# Mutating a nanobody against a DUF721 domain-containing protein

The target is a DUF721 domain-containing protein from a Gemmatimonadota bacterium, and the sequence here may represent one domain of it. The site is a helical surface that mixes hydrophobic side chains with glutamates and a glutamine.

Target sequence: MGDVLSRFLNRSGLAAKVEAASVVPEWPRLVGPQIAAVTEPIRVSDGTLFVAVNTSAWIMELNLMKGELMRYLNAGKRAGRIEQIVFVMRS

Starting nanobody: QVQLQESGGGLVEAGGSLRLSCLGSGLFLMLSENGWFRQAPGKEREFVASINSRDGSTNYADSVKGRFTISRDNAKNTVYLQMSSLKPEDTAVYYCAGRFFELSWVWGQGTQVTVSS

Numbering runs sequentially along each chain, not by an antibody scheme. All structures and outcomes here are computed, not measured, and real binding may differ.

In the binder's CDR1 loop, L27 rests against target V31 and Y72, L29 against target E68, and M30 against target M65, E68 and L69. In CDR3, F100 meets target I35, F101 meets target W58 and E61, and L103 meets target Q34 and W58. R54 in CDR2 forms a salt bridge with target E61, while framework Q1 makes backbone hydrogen bonds to target L30 and Y72.

Each variant is built from, and compared with, the working design, meaning the best so far. Mutations are always in the binder.

## S104L

Scoring S104L suggests poorer binding to the target. This CDR3 serine only grazes target Q34, and with leucine the binder cannot be placed reliably. A larger, greasy side chain may be ill suited beside that polar amide. The serine stays.

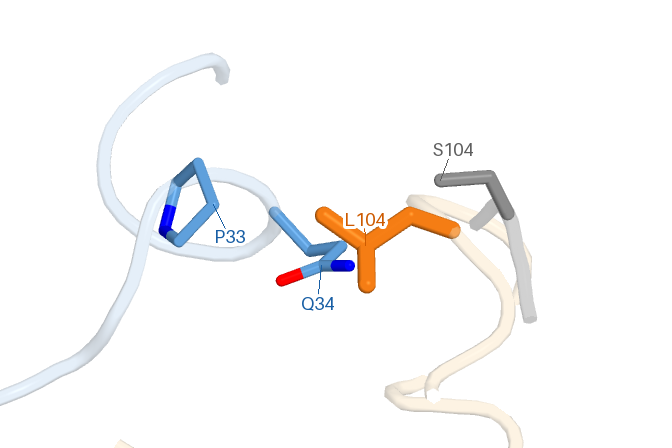
S104L is overlaid on the earlier pose, with the old side chain gray, the new one orange, and target P33 and Q34 blue. These views use one predicted model apiece and draw its polar contacts as dashes; the text follows the consensus of the predictions, so the two can differ.

## L27F, L29I and F101Y

If L27F, L29I and F101Y are introduced, binding is expected to weaken. They put a ring where leucine meets target V31 and Y72, shift a branch point beside target E68, and add a hydroxyl near target W58 and E61. The resulting pose is uncertain and no single mutation can be blamed. All are dropped.

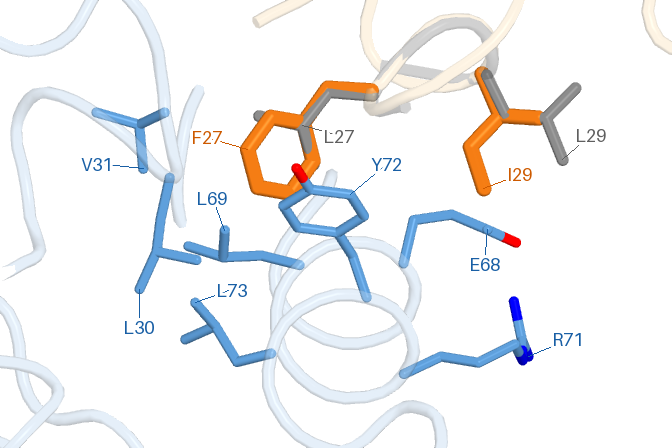
L27F and L29I are overlaid on the earlier pose near target V31, E68 and Y72.

## M30L and N52S

The M30L and N52S variant is predicted to be less able to bind, and is set aside. Binder M30 lies against target M65, E68 and L69, whereas N52 in CDR2 has no steady contact. Branched leucine may fit less well than flexible methionine, but there is no dependable pose, and N52S could also contribute.

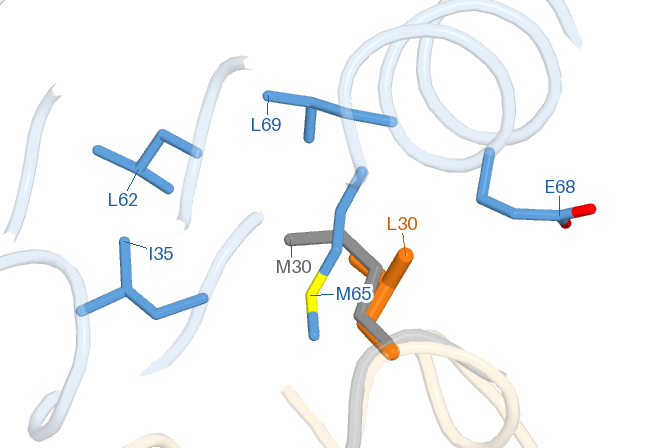
M30L is overlaid on the earlier pose near target M65, E68 and L69.

## L103F

Modelling L103F suggests poorer binding. The CDR3 leucine sits against target Q34 and W58, and with phenylalanine the binder's placement becomes doubtful. Both side chains are hydrophobic, so the difficulty may be the ring's width and rigidity. Leucine remains.

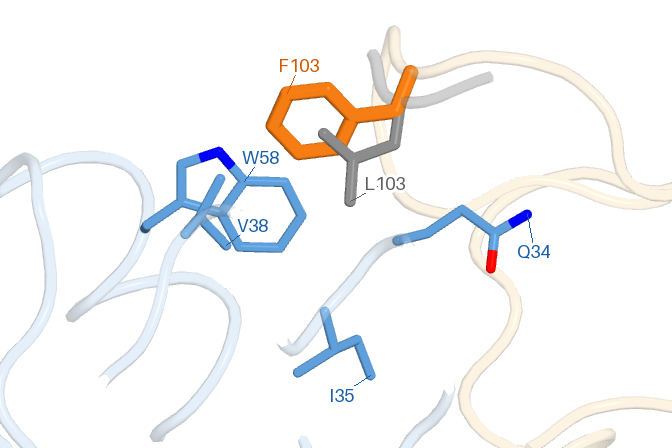
L103F is overlaid on the earlier pose near target Q34, V38 and W58.

## L29V

If L29V is introduced, binding is predicted to improve. The shorter valine keeps this CDR1 position against target E68. Elsewhere, binder F101 trades its packing against target W58 for a backbone hydrogen bond to the same residue, so the benefit may come from a small resettling of the loops. This becomes the working design.

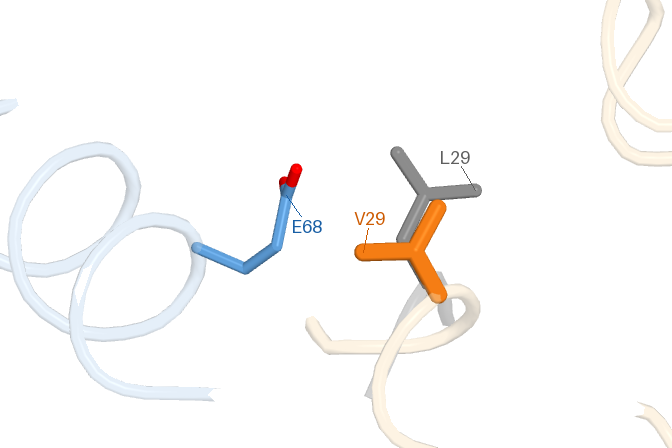
L29V is shown beside target E68.

## G26R, L103F and S104N

Together, G26R, L103F and S104N are expected to leave the binder far less able to bind. G26 in CDR1 and S104 only brush target Y72 and Q34 respectively, while L103 now contacts target Q34, V38 and W58. All three side chains grow, and no reliable pose emerges. L103F is already unfavorable alone, though its share here is unknown. None is kept.

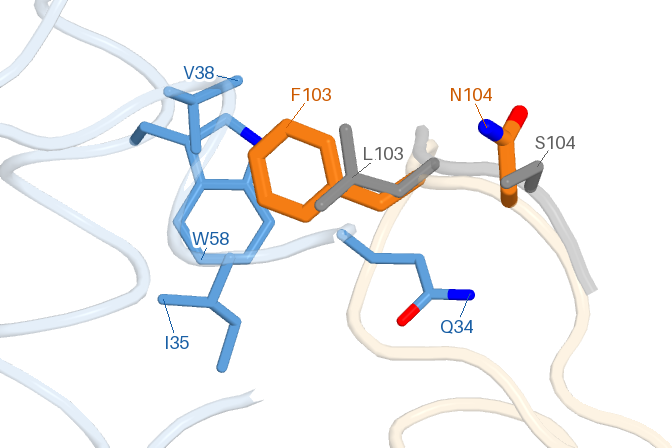
L103F and S104N are overlaid on the earlier pose near target Q34, V38 and W58.

## F101V

The prediction for F101V is poorer binding, so phenylalanine stays. Valine preserves both the backbone hydrogen bond to target W58 and the packing against target E61. The contacts therefore do not explain the loss, although valine may simply cover less surface.

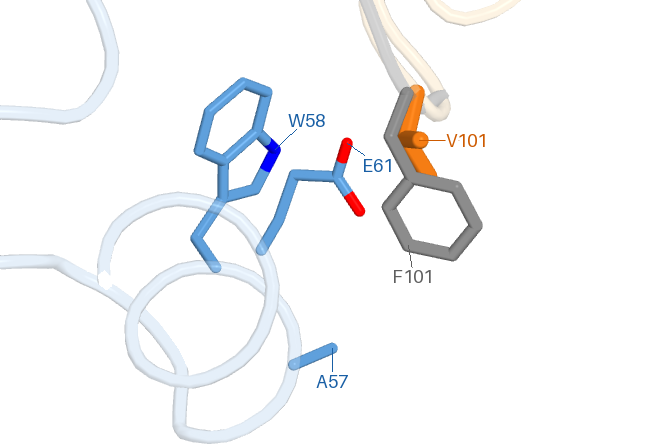
F101V is shown with target A57, W58 and E61.

## G26Y, M30V and L103N

With G26Y, M30V and L103N, binding is expected to weaken greatly. Tyrosine adds bulk near target Y72, valine shortens the side chain reaching target M65 and L69, and asparagine brings a polar amide toward target V38 and W58. Lost hydrophobic packing is a plausible cause, but the new pose is too uncertain to confirm it. The set is discarded.

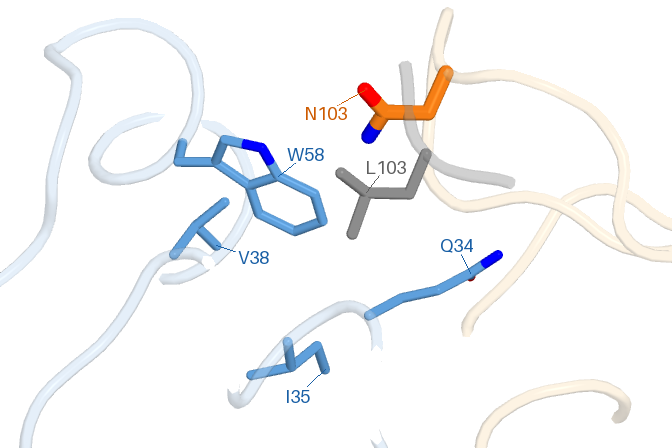
L103N is shown with target Q34, V38 and W58.

## F100P

The F100P variant is predicted to bind less well and is dropped. In the working design, this CDR3 ring lies against target I35 and W58. Proline removes the ring and restricts the backbone, and either change could explain why the binder finds no clear placement.

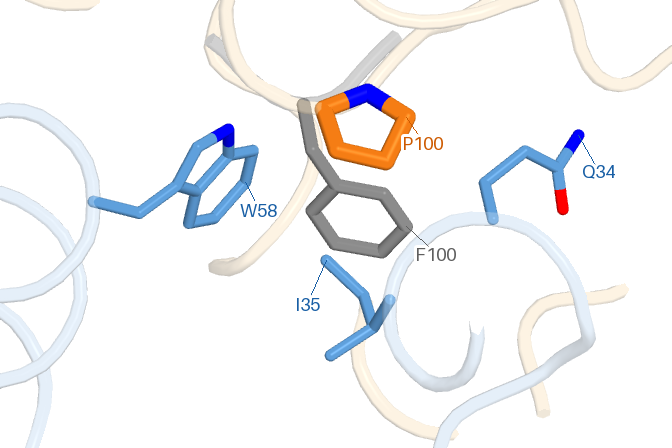
F100P is shown with target Q34, I35 and W58.

## L27M, V29P and S32L

Scoring L27M, V29P and S32L together suggests better binding. Methionine keeps the contacts with target V31 and Y72, proline stays against target E68, and binder position 32 has no steady contact before or after.

The contacts shift elsewhere. Binder M30 regains target E68, and F101 packs against target A57 and W58 while losing its backbone hydrogen bond. Binder F100 loses target W58, and L103 loses target V38. Proline may stiffen CDR1 in a useful shape, but its effect is not isolated. All three mutations enter the working design.

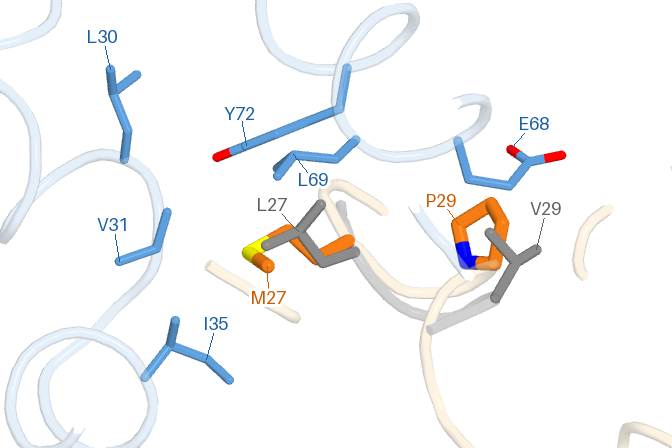
L27M and V29P are shown with target V31, E68 and Y72.

## F101Y and L103P

If F101Y and L103P are introduced, predicted binding falls sharply. Tyrosine retains the ring's contacts with target A57, W58 and E61. Proline, however, gives up leucine's contacts with target Q34 and W58, and neighboring binder S104 loses the backbone hydrogen bond it now makes to Q34. This points toward the proline without clearing the tyrosine. Neither is kept.

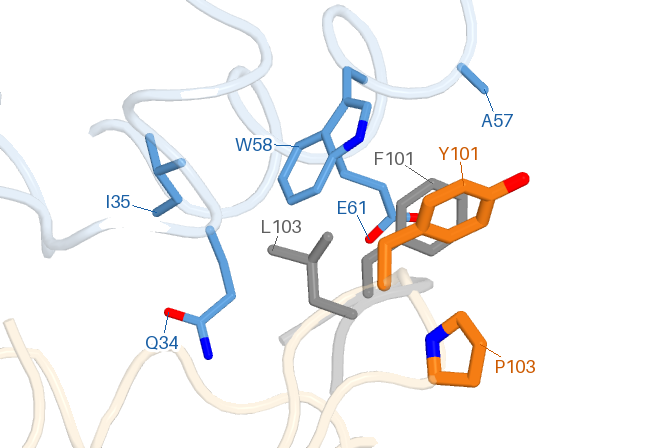
F101Y and L103P are shown with target Q34, A57, W58 and E61.

## F100Y, F101L and S104F

The F100Y, F101L and S104F variant is expected to be far less able to bind, and is discarded. It adds a hydroxyl near hydrophobic target I35, removes the ring against target A57, W58 and E61, and places a bulky group beside target Q34. Without a trustworthy pose, any of these could be responsible.

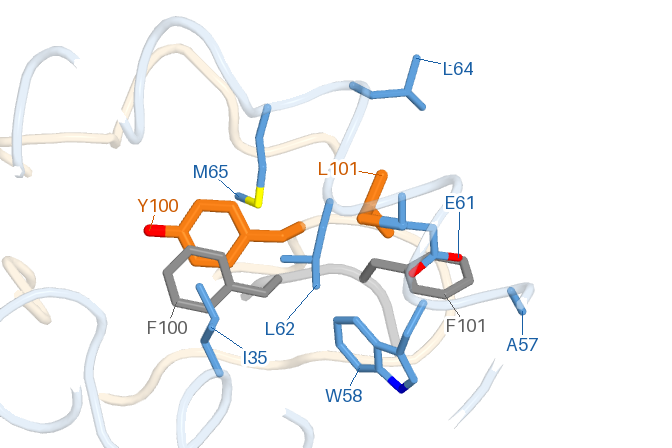
F101L and F100Y are shown with target I35, A57, W58 and E61.

## L103G

Modelling L103G suggests much poorer binding, so it is not kept. Glycine has no side chain to lay against target Q34 and W58. The binder adopts a different pose, with G103 just skimming target E68. This single change implies that the side chain at 103 helps anchor CDR3.

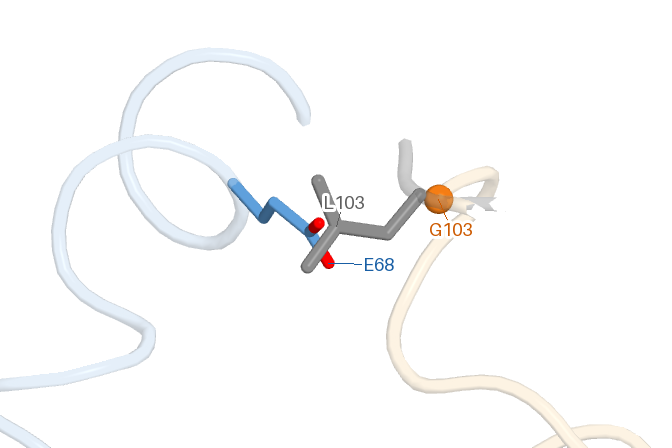
L103G is shown near target E68, with the old binder overlaid on the new pose.

## L103M and V106I

With L103M and V106I, binding is predicted to improve. Methionine keeps the contacts with target Q34 and W58 and also reaches target V38, while binder S104 gains a further hydrogen bond to Q34. CDR3 position 106 only grazes Q34 with either residue. The longer, flexible methionine seems the likelier contributor, though neither mutation is tested alone. Both join the working design.

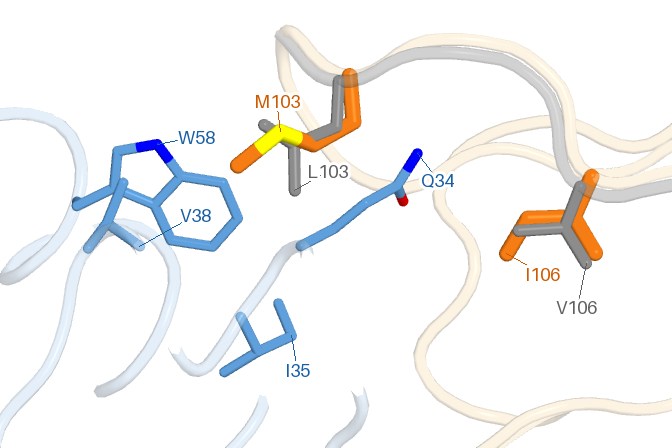
L103M and V106I are shown with target Q34, V38 and W58.

## F100L and S104T

The F100L and S104T variant is predicted to bind far less well. Leucine replaces the ring on target I35, and threonine adds a methyl group to a residue that hydrogen-bonds with target Q34. These modest changes leave no convincing pose, perhaps because the fit here depends on exact shape. Both are dropped.

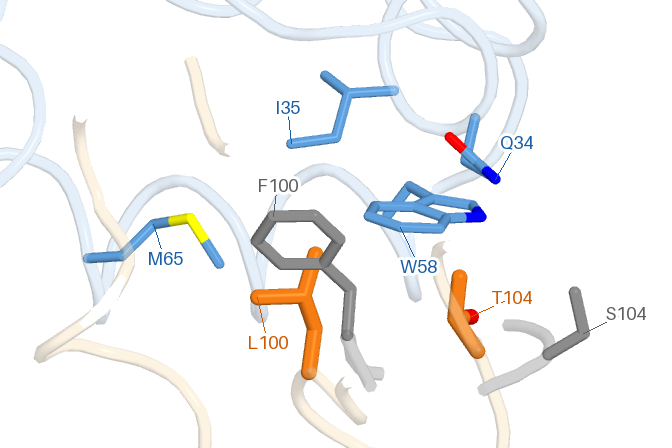
F100L and S104T are shown with target Q34, I35 and W58.

## G26A, F101L and I106V

Scoring G26A, F101L and I106V suggests much poorer binding. The pose changes, and binder residue 101 leaves target A57, W58 and E61 for target E68, L69 and Y72. Binder positions 26 and 106 lose their faint contacts. The ring at 101 may help set the orientation, although the other mutations could matter too. The working design stands.

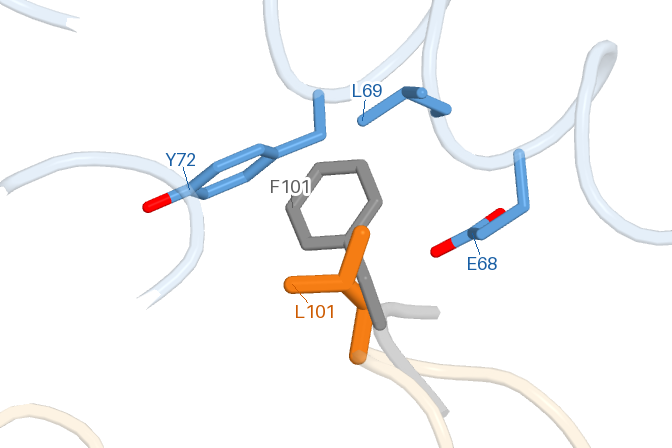
F101L is shown with target E68, L69 and Y72, with the old binder overlaid on the new pose.

## G26V, F101M and E102M

If G26V, F101M and E102M are introduced, binding is expected to weaken greatly. The binder loses a flexible glycine near target Y72, the ring against target A57, W58 and E61, and a CDR3 charge that only brushes W58. No reliable pose is available to separate these effects, and none of the mutations is retained.

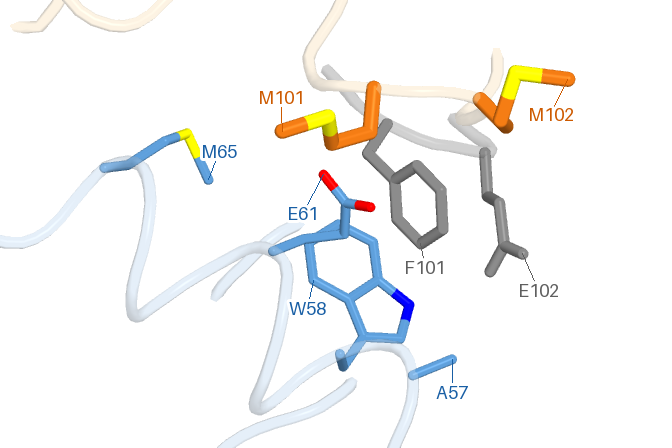
F101M and E102M are shown with target A57, W58 and E61.

## F100L and F101T

Together, F100L and F101T are predicted to leave the binder far less able to bind. The adjacent rings cover target I35, A57, W58 and E61. Smaller replacements, one of them polar, probably cannot fill that space, and the placement becomes uncertain. Both phenylalanines stay.

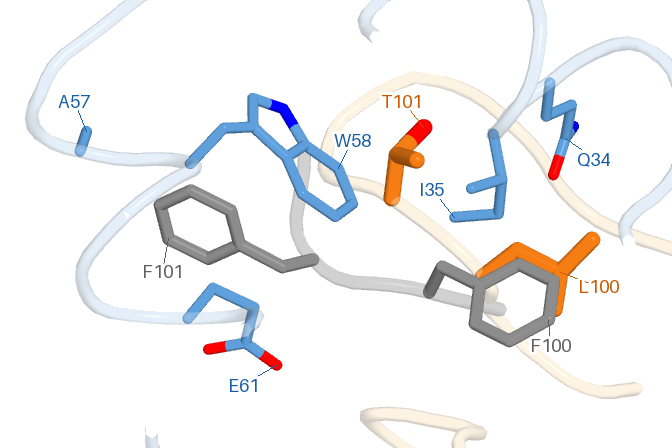
F101T and F100L are overlaid on the earlier pose near target I35, W58 and E61.

## G26N, F100Q and S104D

Modelling G26N, F100Q and S104D suggests much poorer binding. Asparagine replaces the glycine near target Y72, glutamine offers a polar group to hydrophobic target I35, and aspartate puts a charge where serine bonds with target Q34. Each is a possible mismatch, but the pose is unresolved. The set is dropped.

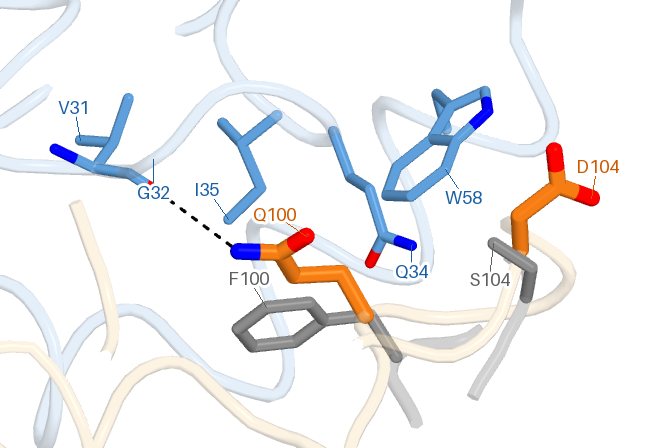
F100Q and S104D are shown with target Q34, I35 and W58.

## What this target wants

The best design overall carries L27M, L29P, S32L, L103M and V106I relative to the start. It is predicted to bind far better than the starting nanobody, and its interface is modelled with confidence.

Final sequence: QVQLQESGGGLVEAGGSLRLSCLGSGMFPMLLENGWFRQAPGKEREFVASINSRDGSTNYADSVKGRFTISRDNAKNTVYLQMSSLKPEDTAVYYCAGRFFEMSWIWGQGTQVTVSS

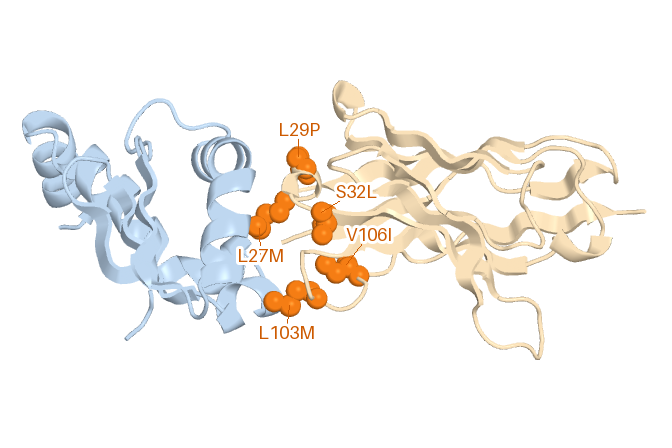
The whole final complex shows the target in pale blue and the binder in pale orange, with side chains that differ from the start as orange spheres.

The predictions favor hydrophobic packing from two loops. In CDR3, they favor phenylalanine at 100 against target I35, phenylalanine at 101 against target A57, W58 and E61, and a flexible hydrophobic residue such as methionine at 103 against target Q34, V38 and W58. A small serine at 104 supplies hydrogen bonds to target Q34.

In CDR1, the favored combination has methionine at 27 against target V31 and Y72, a compact residue such as proline at 29 against target E68, and methionine at 30 against target M65, E68 and L69. Binder Q1 and R54 keep their polar contacts, but neither is tested by mutation.

The predictions argue against removing the rings at binder 100 and 101, against glycine or phenylalanine at 103, and against leucine at 104. Replacements of binder G26 and M30 appear only in unfavorable combinations, so the case for preserving those residues is less direct.